# Nanobody variants against MtrR

The target is the HTH-type transcriptional regulator MtrR.

Target sequence: MLLPMNTETQHRKKDPIRLYQQLLESAAMIAGRDGIAALSLNAVAREAGVSKGGLLHHFPNKQALIYALFARLLAIMEEAIAALMQKDNISYGRFTRAYVNYLSALTDTQESRQLMVLSLAMPDEPVLRKCWRDWMLGHLANGDELDNSPTGTLVRYTADGIWLSELTEGITMSPEHRQALVDSLNKMTLPA

Starting nanobody, numbered sequentially along the chain: EVQLVESGGGLVQAGGSLRLFCAASGFTFRLHVMAWLRQAPGKRREWVADIFLAYITNYADSVKDRFTISRDNAKNTVSLQMNSLKPEDTAIYFCARPGDGLVIVGSRNDEVYAYWGQGTQVTVSS

Backbone model:
């Protein structure tokens, strides 16, 4: 244990980490429901049932809140992709397969809608675009020849397209057609 | 075991510059938020800056445009470049990381940090 755990008080009913997460969850819900334009410090404070002063202690402005939302979602995605890669015994194309399977499992979930809202905000947020690019390049630097090939790019862009189309246009493929498409993408990442 | 070790503190004249370093070990460094906090004599600990990945950076208003946080994922280090130093920047500076499984950025609340270095003294003389 790096620090003693003897500083808790009996009167504290709220964990500061839980309050931070609750504020961020409230912000994510507002953003996913009403878009980024509806996101405000006042709206988040009201949704979470906390004072504006309490919220400002964690998030000094809207930009800090947007960055925290992006950081949270990117960390969730990285954890899920890392777990998929750990289970995958085939090293060839492992990252690209994990990427495809992560995105294809994002159906009509709150996380998928939050990711879409933040993705749509990225054109106006150069910092977020660079963070996404650096995240991808970090995986590609550790990836193999498939991950770094035109085929790998095709597969990941198609996975992006399936995810985005389902969120914006609704489900237009039968479950069987969708599964065949995902299976084809995965097959393209395997050795010949 | 998570370990954070600060270095680079010292005595500097007002208007000068100093660069702090924090060496990290015992976790997947590139995927965690890293932060700098400081405690001036007789004051509460104050959040200074944090960084997630290479580009998501946040700064306290008191240091914005004078301090730059950065990280080197190959060396597992986070740095704080401090320019245009003022006597009120005198403090013990701590490197810190949030608890396991938490991605917390932009938080002024020091209670969210579970892992701390021992600190490095920065003294700015006028």
């Amino acid at each position: 244990m790096l620090l003693p755990m003897n500083t808790e008080t009996q009167h504290r009913k709220k964990d500061p980490i839980r309050l931070y997460q609750q504020l961020l969850e409230s912000a994510a819900m507002i953003a996913g429901r009403d878009g980024i334009a509806a996101l405000s410090l006042n709206a988040v404070a009201r949704e979470a049932g906390v004072s504006k002063g309490g919220l400002l202690h964690h998030f000094p402005n809207k930009q800090a809140l947007i960055y925290a939302l992006f950081a949270r979602l990117l960390a969730i995605m990285e954890e899920a992709i890392a777990a998929l890669m750990q289970k995958d015994n085939i090293s060839y194309g492992r990252f690209t397969r994990a990427y495809v399977n992560y995105l294809s499992a994002l159906t009509d979930t709150q996380e998928s809608r939050q990711l879409m809202v933040l993705s749509l905000a990225m054109p106006d947020e150069p910092v977020l675009r660079k963070c996404w690019r650096d995240w991808m390049l970090g995986h590609l630097a550790n990836g193999d020849e498939l991950d770094n090939s035109p085929t790998g790019t095709l597969v990941r862009y198609t996975a992006d397209g399936i995810w985005l189309s389902e969120l914006t246009e609704g489900i237009t493929m039968s479950p069987e057609h969708r599964q065949a498409l995902v299976d084809s993408l995965n097959k393209m990442t395997l050795p010949a | 075991e998570v370990q954070l070790v600060e270095s680079g503190g010292g005595l500097v004249q007002a208007g000068g510059s100093l660069r702090l370093f924090c060496a990290a070990s015992g976790f997947t460094f590139r995927l965690h938020v890293m932060a700098w906090l400081r405690q001036a004599p007789g004051k509460r600990r104050e959040w200074v800056a944090d960084i997630f990945l290479a580009y998501i950076t946040n700064y306290a208003d008191s240091v914005k445009d004078r301090f730059t946080i950065s990280r080197d994922n190959a060396k597992n280090t986070v740095s704080l470049q401090m320019n245009s130093l003022k006597p009120e920047d005198t403090a013990i500076y701590f490197c810190a990381r949030p608890g396991d499984g938490l991605v917390i950025v932009g938080s002024r609340n020091d209670e969210v940090y579970a892992y701390w270095g021992q600190g490095t003294q920065v003294t700015v003389s006028s």

All structures and changes in binding described here come from computation, not from experiment.

## 1. Phe52Leu and Ile104Met

With Phe52Leu in CDR2 and Ile104Met in CDR3, the modelled interface deteriorates. In the starting design, Phe52 rests against target Ala71 and Ile104 against target Tyr20. The mutant cannot be placed reliably, so its contacts are unknown. Staying hydrophobic at both positions appears insufficient, and the starting design remains the incumbent.

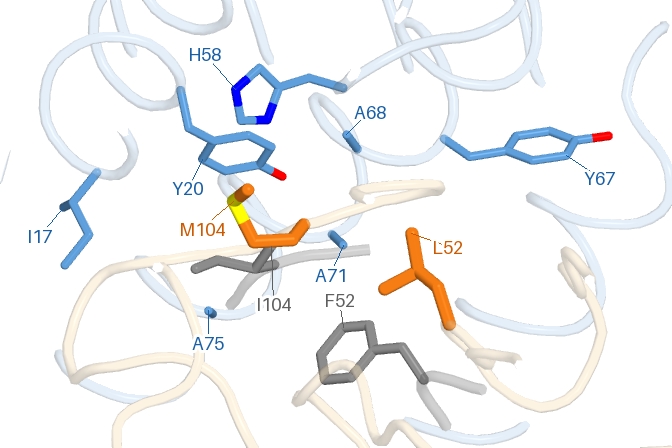
Phe52Leu and Ile104Met near target Tyr20 and Ala71, with old side chains in gray, new ones in orange and target residues in blue. Only one of the repeated predictions is pictured each time, with dashes for its possible hydrogen bonds; the description keeps to bonds found in a majority of the models.

## 2. Phe52Tyr and Asn109Leu

This mutant pairs Phe52Tyr with Asn109Leu in CDR3, and the modelled interface deteriorates. One replacement adds a hydroxyl to the ring that meets target Ala71; the other removes a polar amide lying against target His57 and His58. Either could be a mismatch, but no dependable structure emerges to show how. Neither is kept.

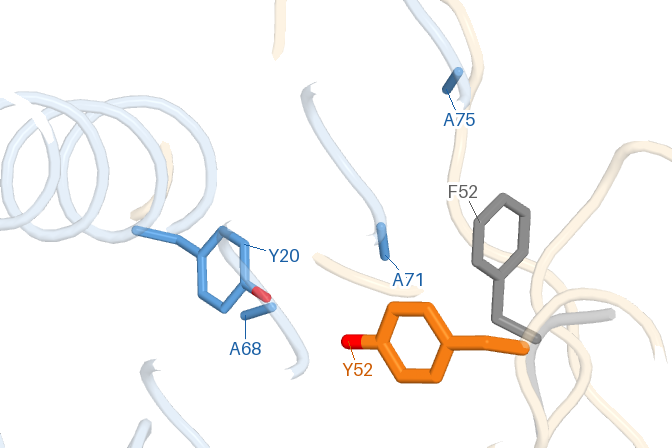
Phe52Tyr laid onto the earlier design's pose, beside target Ala68, Ala71 and Ala75.

## 3. Val105Gly and Ser107Arg

Together, the CDR3 replacements Val105Gly and Ser107Arg worsen the modelled interface. The incumbent's Val105 touches target Ala68 and hydrogen-bonds through its backbone to target Tyr20, while its Ser107 hydrogen-bonds to target His58. The mutant's position is uncertain. Glycine may loosen the loop, or arginine may be too large for the serine's place; both are dropped.

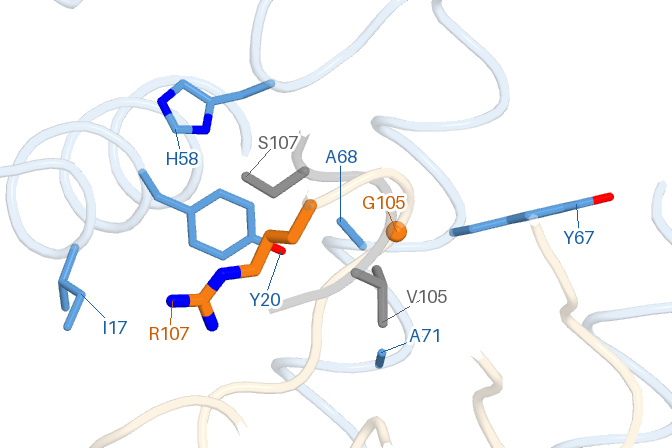
Val105Gly and Ser107Arg with target Tyr20, His58 and Ala68.

## 4. Asn109Asp

Asn109Asp improves the modelled interface. The asparagine lies against target His57 and His58, whereas the aspartate hydrogen-bonds to His57 and touches target Pro16. The two side chains are nearly the same size, so the gain may reflect a polar group better suited to this spot than the amide, though the new bond need not be the cause. This mutant becomes the incumbent.

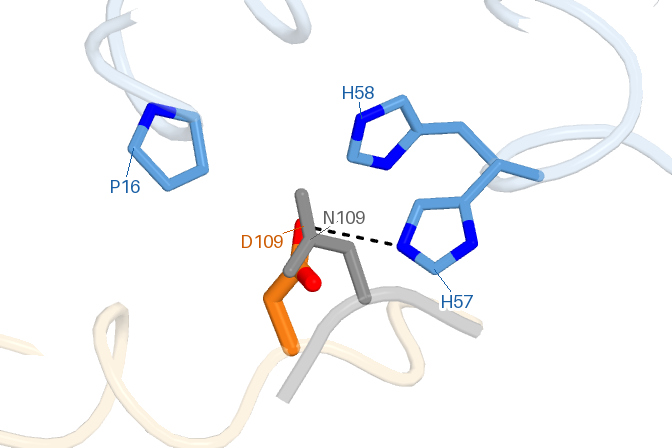
Asn109Asp among target Pro16, His57 and His58.

## 5. Asp109Ser

After Asp109Ser, the modelled interface is essentially unchanged. Serine gives up the hydrogen bond to target His57 and only grazes target Pro16. Since this costs so little, neither that bond nor the negative charge seems essential, and the contacts do not explain why asparagine does less well. The incumbent keeps Asp109.

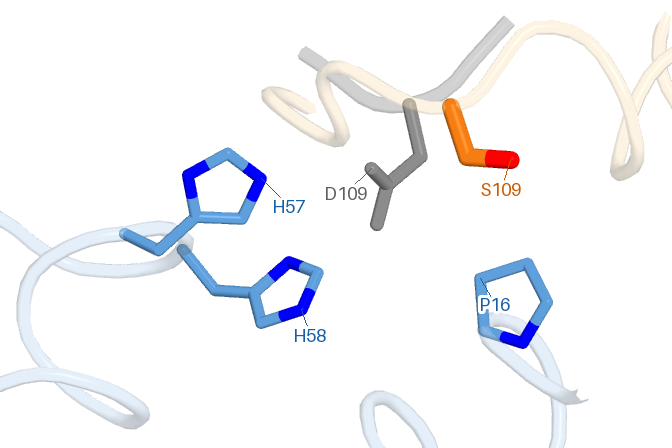
Asp109Ser beside target Pro16, His57 and His58.

## 6. Tyr55Arg

Tyr55Arg, in CDR2, leaves the modelled interface about where it was. Both side chains lie along target Lys130, Cys131 and Asp134, and arginine adds a salt bridge to that aspartate. Its long side chain probably stands in for the ring, while the cost of taking charges out of water may offset the ion pair. The binder retains Tyr55.

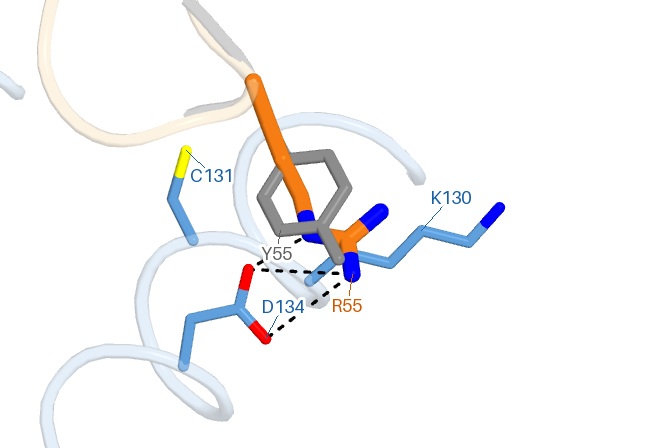
Tyr55Arg with target Lys130, Cys131 and Asp134.

## 7. Val105Trp

With Val105Trp alone, the modelled interface deteriorates sharply. Valine sits against target Ala68, with its backbone bonded to target Tyr20, but the tryptophan mutant has no trustworthy placement. A backbone hydrogen bond holds the loop close to the target, plausibly leaving too little room for an indole ring. The incumbent stands.

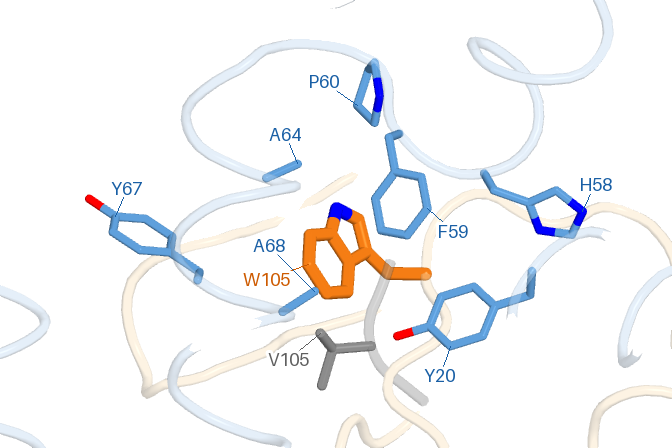
Val105Trp amid target Tyr20, Phe59, Tyr67 and Ala68.

## 8. Ile104Val and Ser107Asp

Combining Ile104Val with Ser107Asp makes the modelled interface far worse. In the incumbent, Ile104 contacts target Ile17 and Tyr20, and Ser107 now leans on that same tyrosine. The mutant settles into no reliable arrangement. Trimming a hydrophobic side chain or putting a charge beside an aromatic ring could each do harm, and the pair is discarded without separating the two.

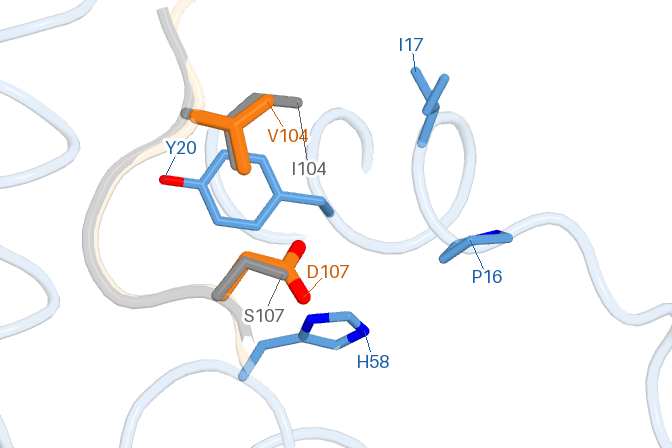
Ile104Val and Ser107Asp near target Ile17, Tyr20 and His58.

## 9. Phe52Ile

Phe52Ile causes a large deterioration in the modelled interface and is not kept. Phenylalanine covers target Ala71; where the isoleucine mutant would sit is unresolved. Alanine leaves a shallow spot on a helix, which a flat ring may cover better than a shorter, branched chain. This agrees with the loss in the mutant carrying Phe52Leu, and here position 52 is tested alone.

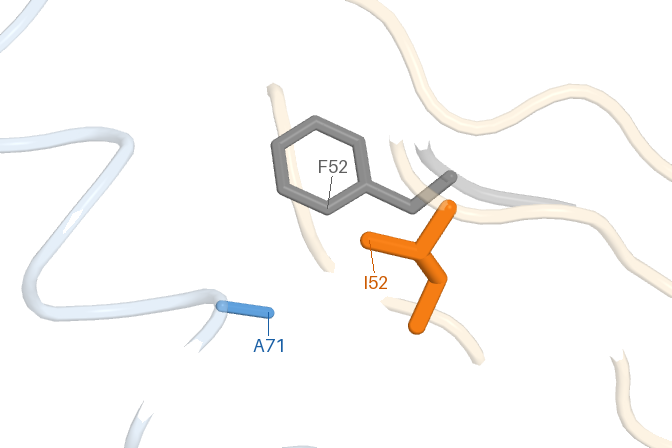
Phe52Ile laid onto the earlier design's pose, opposite target Ala71.

## 10. Glu111Arg

Glu111Arg reverses a charge in CDR3, and the modelled interface improves greatly. Old and new side chains both touch target Pro16, so the direct contact does not explain the gain. Nearby, binder Ser107 now meets and hydrogen-bonds to target His58, and binder Arg108 forms a backbone-to-backbone hydrogen bond with target His57. Binder Leu53 loses contact with target Leu74.

Arginine may therefore act indirectly, letting the loop seat more closely against the histidines. The mutant takes over as incumbent.

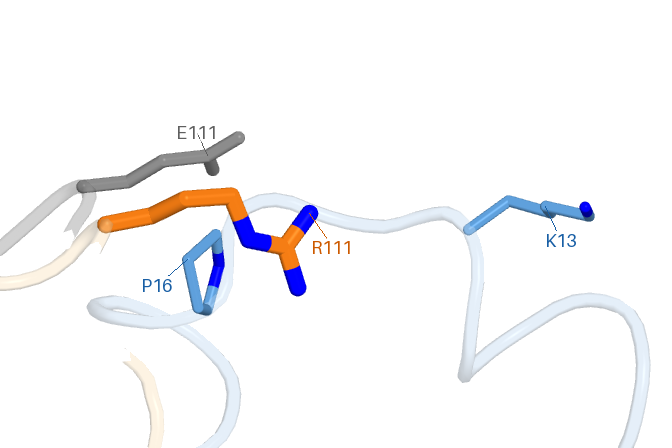
Glu111Arg beside target Lys13 and Pro16.

## 11. Tyr55Leu

Under Tyr55Leu, the modelled interface deteriorates. Tyrosine spans target Lys130, Cys131 and Asp134, but leucine reaches only the lysine. Given that arginine covers the whole patch and is tolerated, reach along this helix seems to matter more than hydrophobicity. Tyrosine stays.

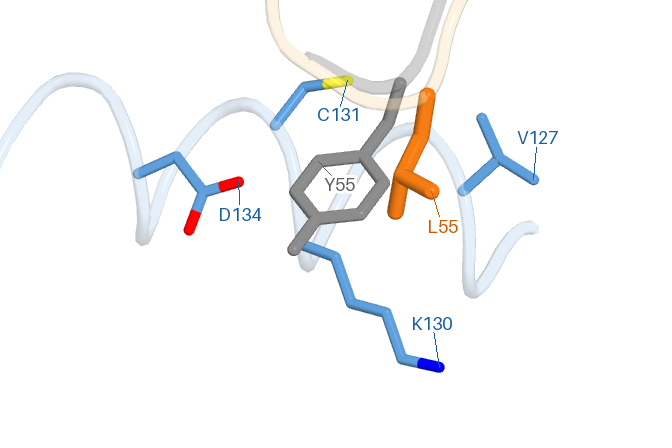
Tyr55Leu with target Val127, Lys130, Cys131 and Asp134.

## 12. Val103Phe

The CDR3 replacement Val103Phe makes the modelled interface deteriorate severely. Valine fits against target Ala71 and Ala75, one helical turn apart, and no credible complex is obtained with phenylalanine. Binder Phe52 already contacts the first of those alanines, so another ring may overcrowd the site. The incumbent is unchanged.

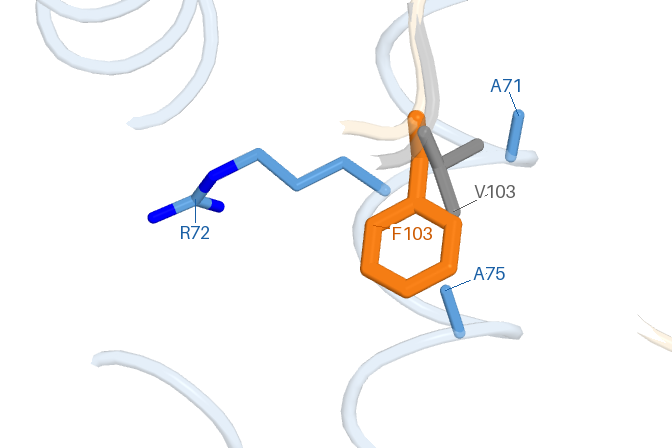
Val103Phe facing target Ala71, Arg72 and Ala75.

## 13. His32Ser and Leu53Gly

When His32Ser in CDR1 joins Leu53Gly in CDR2, the modelled interface improves. Binder position 32 has no persistent contact with the target before or after, and glycine gives up the leucine's contact with target Cys131. Elsewhere, binder Arg30 leaves target Gly138 and forms a salt bridge with target Glu78. Binder Phe52 gains target Leu74, while binder Val103 loses target Ala75.

Less bulk may let the two loops settle differently, although neither replacement can be credited alone. Both pass into the new incumbent.

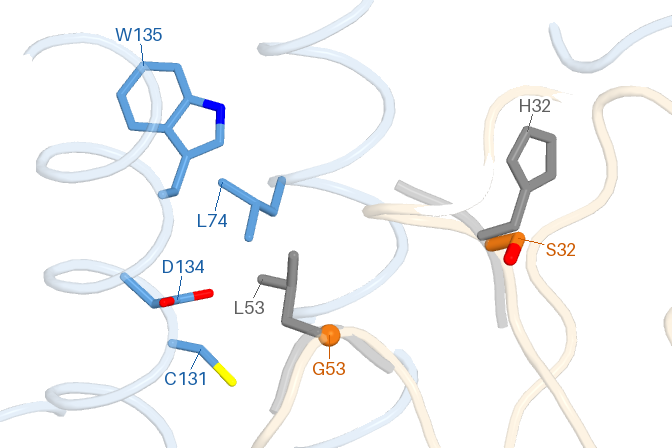
His32Ser and Leu53Gly with target Leu74, Cys131, Asp134 and Trp135.

## 14. Tyr55Phe

Tyr55Phe makes no appreciable difference to the modelled interface. Phenylalanine preserves the contacts with target Lys130, Cys131 and Asp134, suggesting that the ring does the work and the hydroxyl is dispensable. With nothing clearly gained, the incumbent keeps its tyrosine.

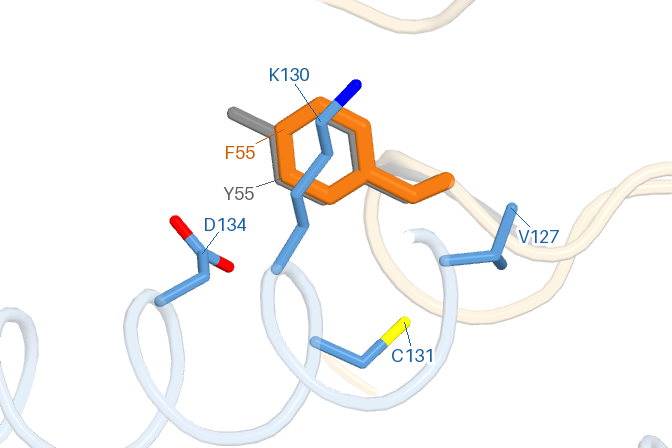
Tyr55Phe alongside target Lys130, Cys131 and Asp134.

## 15. Val105Met and Val112Trp

Val105Met and Val112Trp enlarge two CDR3 side chains, and the modelled interface deteriorates steeply. Methionine keeps the backbone hydrogen bond to target Tyr20 and touches target Ala68, which the incumbent's valine no longer does. Tryptophan retains target Pro16 and Ile17 and extends to Tyr20 and His58. Binder Leu31 also picks up target Trp135.

However, binder Ser107 loses its contacts with target Tyr20 and His58, including the hydrogen bond to the histidine. Tryptophan may be displacing the serine from these partners, though methionine could share the blame. Neither replacement is carried forward.

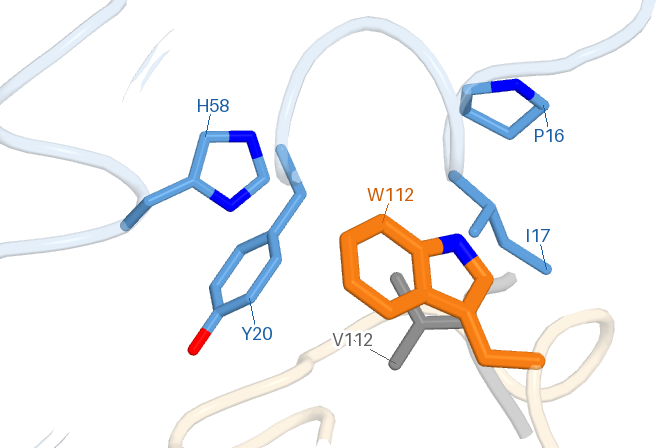
Val112Trp among target Pro16, Ile17, Tyr20 and His58.

## 16. Ile104Val and Arg111Met

Ile104Val with Arg111Met yields a poorer modelled interface. Valine holds on to target Tyr20 but loses the isoleucine's contact with target Ile17, while methionine touches target Pro16 as arginine does. Binder Leu102 gains target Gln21, and binder Asp109 gains a backbone hydrogen bond to target His57, without making up the difference. The cost could lie in the shorter side chain, the missing arginine or both. The incumbent stays.

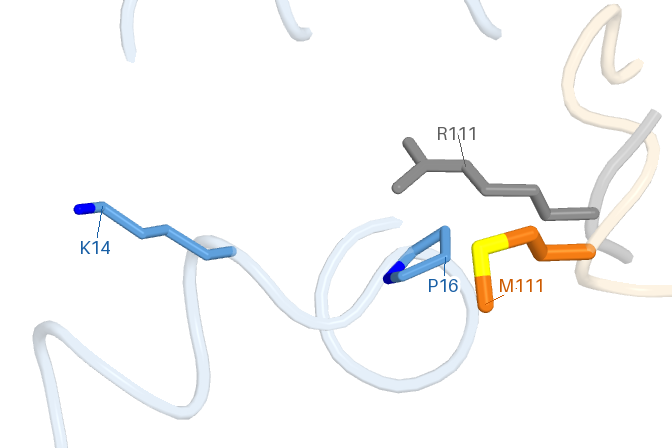
Arg111Met near target Lys14 and Pro16.

## The final design

The best design overall is mutant 13, which carries His32Ser, Leu53Gly, Asn109Asp and Glu111Arg. Its modelled interface is far better than that of the start and is predicted with confidence.

Final sequence: EVQLVESGGGLVQAGGSLRLFCAASGFTFRLSVMAWLRQAPGKRREWVADIFGAYITNYADSVKDRFTISRDNAKNTVSLQMNSLKPEDTAIYFCARPGDGLVIVGSRDDRVYAYWGQGTQVTVSS

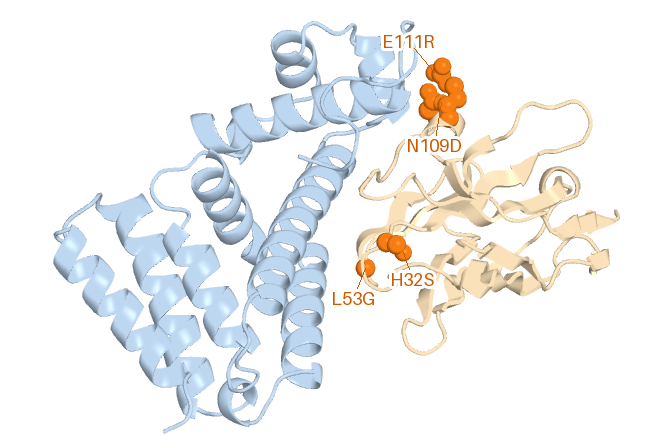
The whole final complex, with the target in pale blue, the binder in pale orange and the side chains that differ from the start as orange spheres.

## What MtrR wants from a binder

The predictions favor moderately sized aliphatic side chains in CDR3. Binder Leu102, Ile104 and Val112 gather around target Ile17, with Ile104 also meeting target Tyr20. Binder Val105 bonds to that tyrosine through its backbone, and binder Val103 lies against target Ala71.

At target His57 and His58, the favored arrangement is polar, with hydrogen bonds from binder Ser107, Asp109 and the Arg108 backbone. Serine serves about as well as aspartate at binder position 109. At position 111, arginine is strongly preferred to glutamate, perhaps through its effect on the rest of the loop.

In CDR2, the predictions favor phenylalanine at position 52, over target Ala71 and Leu74. Binder position 55 appears to need enough reach to span target Lys130, Cys131 and Asp134, which tyrosine, phenylalanine and arginine all provide. Small residues at binder positions 32 and 53 are favored as a pair, accompanied by a salt bridge from binder Arg30 to target Glu78.

The clearest binder replacements to avoid are Val103Phe, Val105Trp and Phe52Ile, followed by Tyr55Leu. Replacing Ile104, putting a charge at 107 and enlarging Val112 are also suspect, though they are tested only in pairs. In these predictions, extra bulk in CDR3 can add contacts and still leave a much poorer interface.